Interviewer: The target is an HTH domain from Enterocloster clostridioformis: MQKRQYKILKLLYRSDGFVTVERLAADVQCSLKTIRNDLKQLGSFLEEHGLGKIVSKSNKGVCLMKGKDWDAAKQDIQKAS

The starting nanobody is: EVQLVESGGGLVQPGGSLRLSCAASGVTSRPIIMGWFRQAPGKGREFVATHDSIDGIVRTNYADSVKGRFTISRDNAGNSVYLQMNSLRAEDTAVYYCLFVGPDERRGGRLAAYWGQGTQVTVSS

Backbone model:
């Protein structure tokens, strides 16, 4: 994972919810295409090792969901809404 | 080359305790995630606990099935991670694997994951 992809991981880790791809691109200072490619590669790495998922939702952006507590986090979000 | 060695597994009665250790060698950069996973016979690998130290933020995460019974900790001076397992149950029987994730200077600073060979934990009366 390149320095840029690690910076993206840090930004997602600090965020407790969804972050727009535009916000990530601005913070990392790269194109939307580059951010989307980086998110795909980062997501594959996390899923391959059971560390989490990057979840995308239209209108909200992306969110880091960790490990096998994905269902528990999903239920907590549903409760709060 | 990063190598992880788990120890501390064994046979224990229900309600008993074990402490697992995992030591890493060949680490080129401080790991950002250290953790434990387990795999029971005929099942997929299951998350147990992680100790995350990312961007100066430290968080511990536990599977619901082990919260309150297991505690993950990390050696501040070294590349070791521990799992204190209390109040063990039959369903905790599995091979336990440790995980290190961090930048690897030998791979140009890319984030890499390293897995141990596993240590057997058996909880039986």
């Amino acid at each position: 994972m390149q320095k840029r992809q690690y910076k993206i991981l840090k930004l997602l880790y600090r965020s407790d919810g969804f972050v727009t791809v535009e916000r990530l691109a601005a913070d990392v200072q790269c194109s939307l295409k580059t951010i989307r490619n980086d998110l795909k590669q980062l997501g594959s790495f996390l899923e391959e090792h059971g560390l989490g998922k990057i979840v995308s939702k239209s209108n909200k952006g992306v969110c880091l969901m960790k490990g096998k507590d994905w269902d528990a986090a999903k239920q907590d979000i549903q409760k709060a809404s | 080359e990063v190598q992880l060695v788990e120890s501390g597994g064994g046979l224990v009665q229900p309600g008993g305790s074990l402490r697992l250790s995992c030591a890493a060698s060949g680490v080129t950069s401080r790991p950002i995630i250290m953790g434990w996973f387990r795999q029971a016979p005929g099942k997929g690998r299951e998350f147990v606990a992680t100790h995350d130290s990312i961007d100066g933020i430290v968080r511990t995460n536990y599977a619901d099935s082990v919260k309150g019974r297991f505690t993950i900790s990390r050696d501040n001076a070294g590349n070791s991670v521990y799992l204190q397992m209390n109040s063990l149950r039959a369903e905790d029987t599995a091979v336990y694997y440790c995980l290190f994730v961090g930048p690897d200077e030998r791979r140009g600073g890319r984030l890499a994951a390293y897995w141990g060979q596993g240590t057997q934990v058996t909880v039986s009366s």

Designer: Every structure and binding outcome here comes from computation, not from experiment.

Interviewer: Does the A113S mutant, numbered sequentially along the chain, hold the target more tightly?

Designer: Seemingly not; its predicted grip loosens sharply. A113 in CDR3 rests against the target's helical F45 and H49, and with serine no reliable complex emerges. A hydroxyl probably suits that aromatic patch poorly.

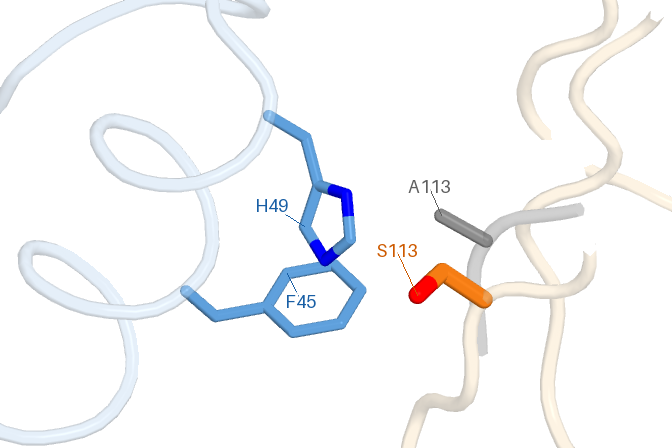
A113S beside target F45 and H49, with the old side chain gray, the new one orange and target residues blue. Here and below, any dashes link polar atoms that lie close in one sampled model; only those that persist from model to model count as bonds in the text.

Interviewer: Are T50F and A112F together tolerated without loss of affinity?

Designer: No, predicted affinity drops. T50 in CDR2 only grazes target K66, as A112 in CDR3 does target F45. With both rings added, the binder's placement is uncertain, and neither swap can be singled out.

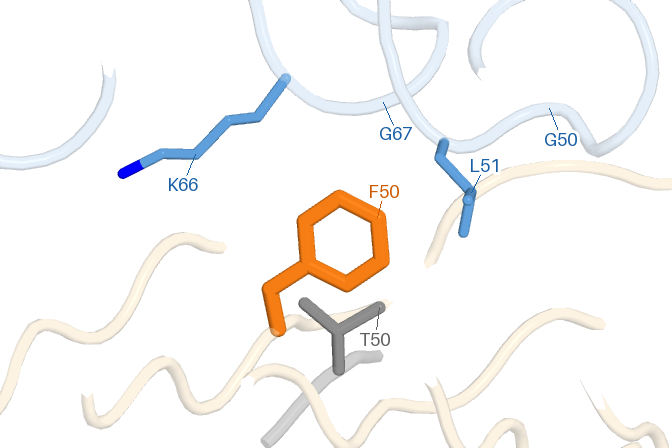
T50F with target G50, L51, K66 and G67.

Interviewer: How does D55E stack up against the parent sequence?

Designer: Roughly level in predicted binding. D55 in CDR2 lies against target K10 and forms a salt bridge with target R14. The longer glutamate bridges to both, but that brings no clear benefit, so D55 stays.

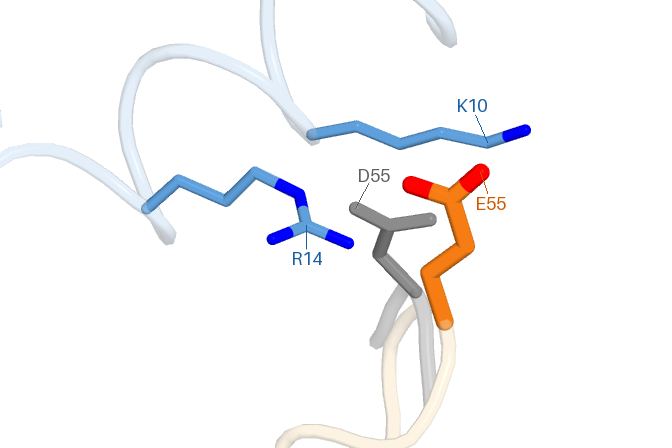
D55E with target K10 and R14.

Interviewer: What do D55I and L111F do to binding strength?

Designer: It is predicted to fall steeply. Isoleucine removes the charge that pairs with target R14, while phenylalanine enlarges a CDR3 leucine nestled against target F45. The complex cannot be modelled with confidence, and either swap could be responsible.

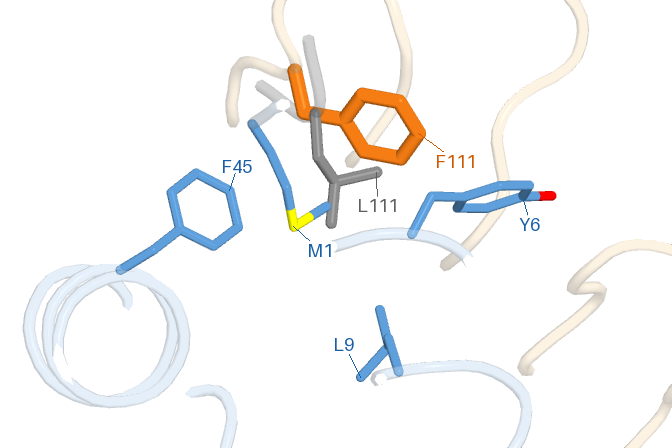
L111F with target M1, Y6, L9 and F45.

Interviewer: Does R59Y give a tighter hold?

Designer: Seemingly yes, the predicted hold improves. R59 in CDR2 lies against target Y13 and hydrogen-bonds to its backbone. Tyrosine gives up that bond but keeps the packing, and the binder's F37 and N61 gain contacts with target L51 and K66, respectively. An aromatic neighbor may suit Y13 better. This becomes the parent sequence.

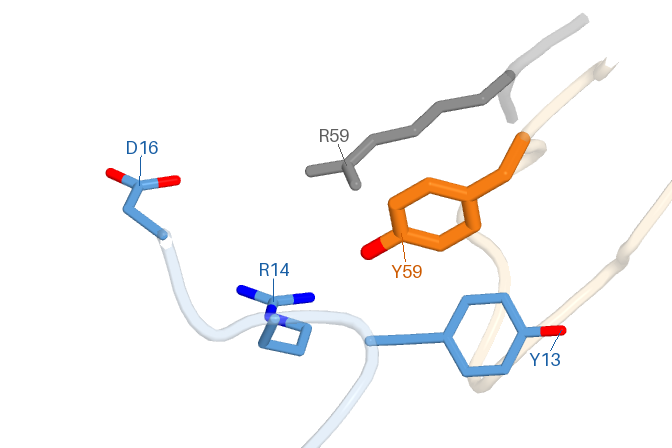
R59Y with target Y13, R14 and D16.

Interviewer: Is D55Y tolerated on that new parent?

Designer: No, much of the predicted affinity is lost. D55 leans on target K10 here, and tyrosine leaves no dependable binding arrangement. Trading a small acid for a bulky ring beside that lysine seems unfavorable in this sequence.

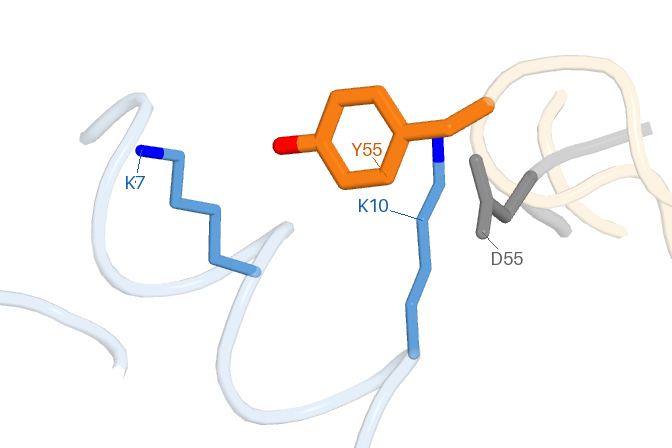
D55Y with target K7 and K10.

Interviewer: How does D55Y combined with A113S compare?

Designer: Far behind the parent in predicted binding. The swaps alter the residues facing target K10 and the target's F45 and H49, and no convincing complex forms. Each has also fared badly alone.

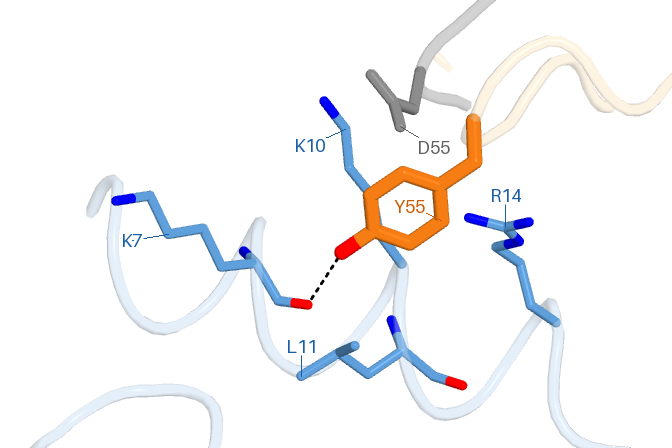
D55Y with target K7, K10, L11 and R14.

Interviewer: What is the impact of D52E?

Designer: Predicted binding strength decreases. D52 in CDR2 packs against target Y13, hydrogen-bonds to it and forms a salt bridge with target K66. Glutamate keeps the packing and the bridge but loses the hydrogen bond, and the binder's N61 leaves K66. The shorter acid apparently has the reach to serve both partners.

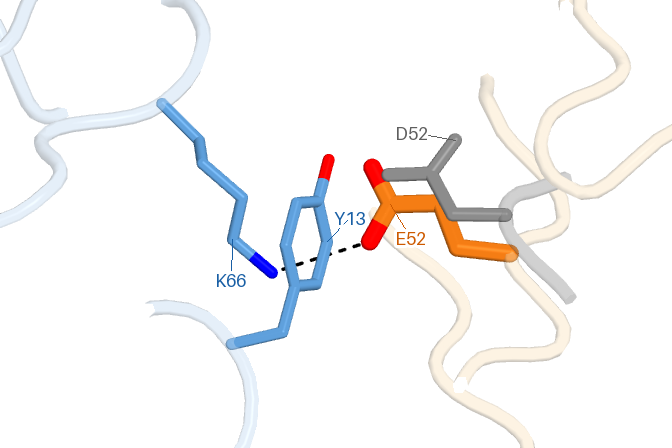
D52E with target Y13 and K66.

Interviewer: Does D55Y with A112Y hold on more tightly?

Designer: Seemingly not; the predicted grip loosens, though less than with D55Y alone. Y55 adds target Y6 to the existing K10 contact, and the binder's I54 reaches target L9. Y112, like alanine, only brushes target F45, so its contacts don't explain the softer loss.

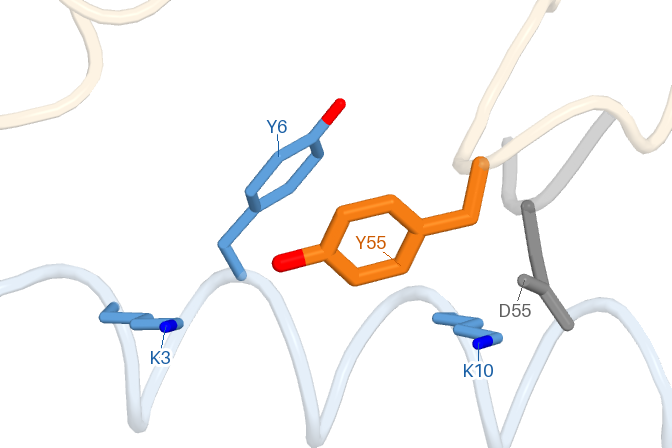
D55Y with target K3, Y6 and K10.

Interviewer: Is D55Y tolerated alongside P103V?

Designer: Yes, and predicted affinity even improves. In CDR3, P103 touches target M1, whereas valine sits against target Y6. Y55 packs on the target's Y6 and K10 and makes hydrogen bonds involving backbone with its Y6 and R14. The binder's I54 also reaches Y6, though its N61 loses target K66. Since D55Y alone does badly, valine makes the difference here, perhaps by letting both loops settle around Y6. Both swaps enter the parent sequence.

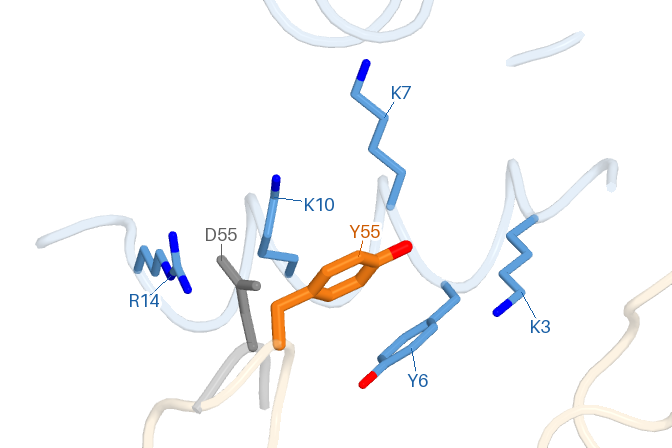
D55Y with target K3, Y6, K7, K10 and R14.

Interviewer: Where do I57Y and G108D together stand against that parent?

Designer: About level, by prediction. Position 57 in CDR2 lies against target R14 with either side chain, and position 108 in CDR3 makes no lasting contact before or after. The binder's Y55 loses its hydrogen bond to R14. Neither swap is kept.

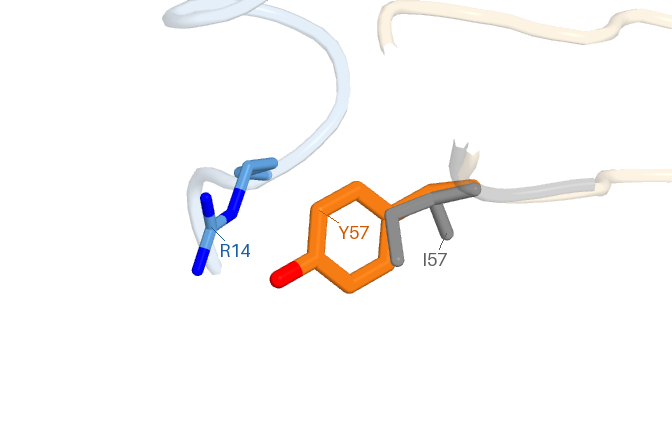
I57Y with target R14.

Interviewer: How do Y59W and L99N affect binding strength?

Designer: The computed strength plunges, and the binder finds no well-defined position. Tryptophan enlarges the ring against target Y13, while asparagine makes CDR3's greasy contact with target L51 polar. Crowding or lost hydrophobic packing could each account for it.

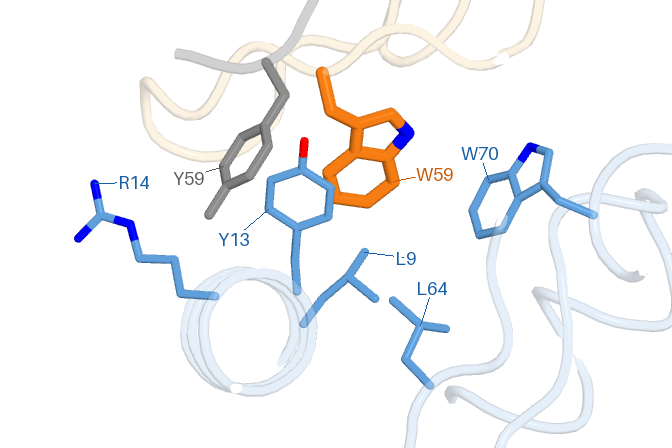
Y59W with target L9, Y13, R14, L64 and W70.

Interviewer: Does the mutant with Y59F and A112R grip more tightly?

Designer: Seemingly not; its predicted grip is far looser. F59 still meets target Y13, and R112, like alanine, hardly reaches target F45. The binder's Y55 loses its hydrogen bond to target R14, but that also happens in the previous level mutant with I57Y, so the contacts don't explain this drop.

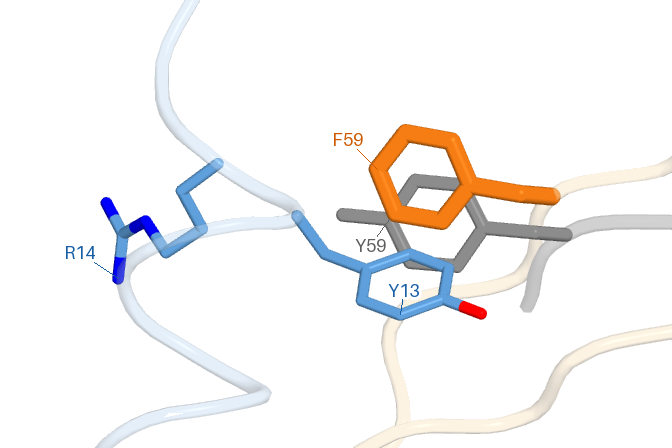
Y59F with target Y13 and R14.

Interviewer: Are G108R and A112Y tolerated together?

Designer: Yes, and affinity is predicted to rise. Where glycine has no stable contact, R108 forms backbone-to-backbone hydrogen bonds with target R4 and Q5, despite the like charge of R4 nearby. The binder's E105 gains target K3, while Y112 still only skims target F45. CDR3 may be settling along the start of the target's chain, but the credit belongs to the pair. Both are carried forward.

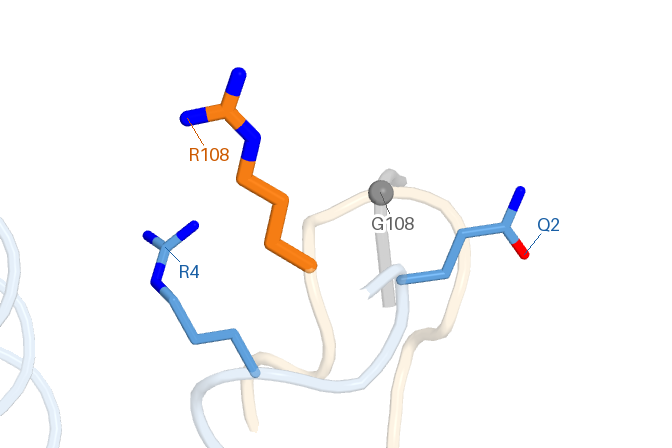
G108R with target Q2 and R4.

Interviewer: How do I54L and Y59F measure up to the updated parent?

Designer: Far behind in predicted binding, with no trustworthy placement. I54 in CDR2 fits against the target's Y6, K10 and Y13, and leucine branches differently. F59 drops the hydroxyl from the ring beside target Y13. Both mutants carrying Y59F do badly, but neither isolates it.

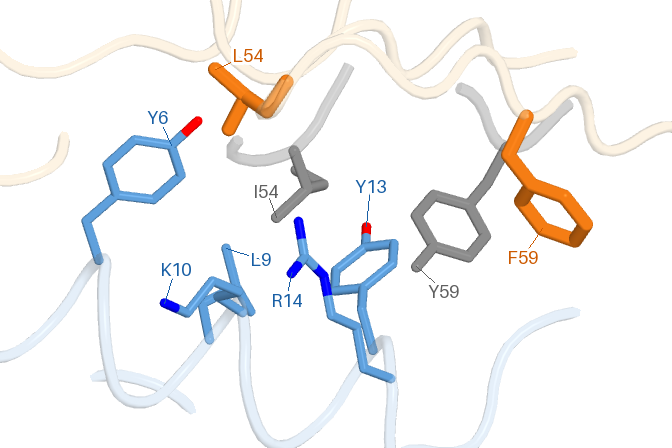
The I54L and Y59F mutant laid onto the parent's pose, with target Y6, L9, K10, Y13 and R14.

Interviewer: What effect do L99D and E105Y have?

Designer: Expected binding strength falls heavily, and the modelled complex is unreliable. Aspartate puts a charge where leucine meets target L51, and tyrosine removes CDR3's salt bridge with target K3. Either could be costly.

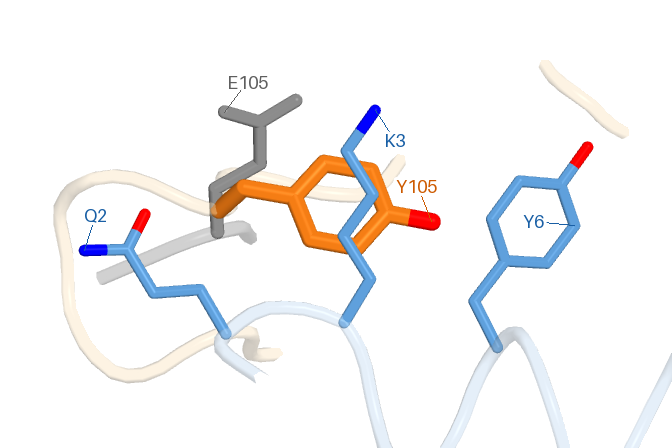
E105Y, laid onto the parent's pose, with target Q2, K3 and Y6.

Interviewer: Do D52F and Y112G tighten the hold?

Designer: Seemingly not; the predicted hold is much weaker, with no settled binding mode. Phenylalanine can make neither D52's hydrogen bond to target Y13 nor its salt bridge with target K66. Glycine removes a ring that scarcely meets target F45, but may loosen CDR3. Their shares can't be separated.

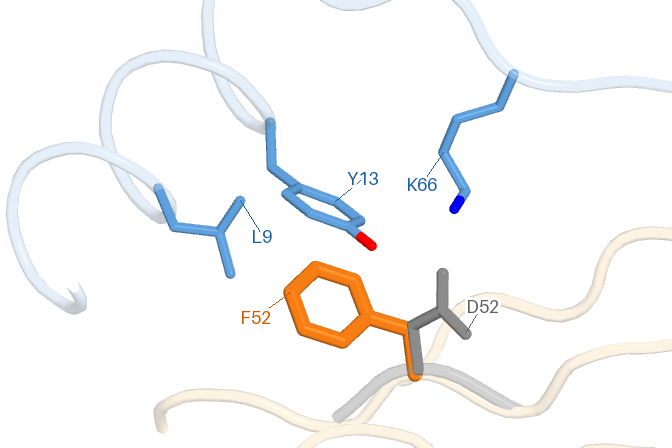
D52F, laid onto the parent's pose, with target L9, Y13 and K66.

Interviewer: Which design comes out best overall?

Designer: The one carrying D55Y, R59Y, P103V, G108R and A112Y. It has a confidently modelled interface and is predicted to bind far better than the start.

Its sequence is: EVQLVESGGGLVQPGGSLRLSCAASGVTSRPIIMGWFRQAPGKGREFVATHDSIYGIVYTNYADSVKGRFTISRDNAGNSVYLQMNSLRAEDTAVYYCLFVGVDERRRGRLYAYWGQGTQVTVSS

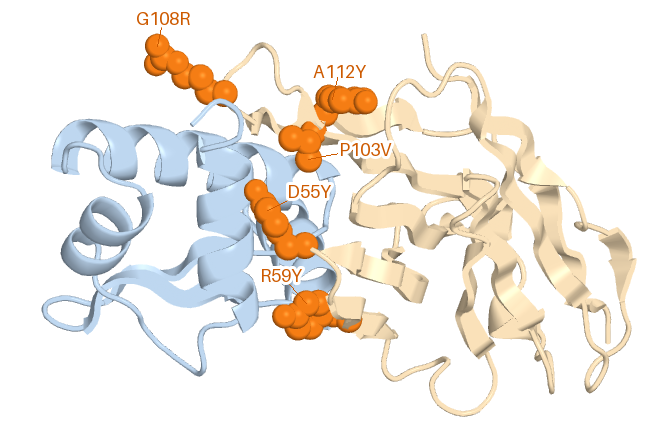
The whole final complex, with the target pale blue, the binder pale orange and side chains that differ from the start as orange spheres.

Interviewer: What does this target want from a binder?

Designer: The predictions favor covering the helical face formed by the target's Y6, K10, Y13 and R14 with hydrophobic and aromatic side chains: the binder's I32, I54, I57 and Y59, plus Y55 when V103 accompanies it. A short acid at binder position 52 links target Y13 and K66.

Around the target's F45, H49 and L51, they favor the largely nonpolar surface of the binder's F37, L99, V101, L111 and W115, with a small alanine at 113. The binder's R108 and Y112 help as a pair, with CDR3 bonding to the target's backbone from R4 to Y6 and the binder's E105 pairing with target K3.

The clearest things to avoid in the binder are serine at 113, a longer acid at 52 and tyrosine at 55 with proline still at 103. Polar residues at 99 and replacements for Y59 also look unfavorable, though that evidence comes only from double mutants.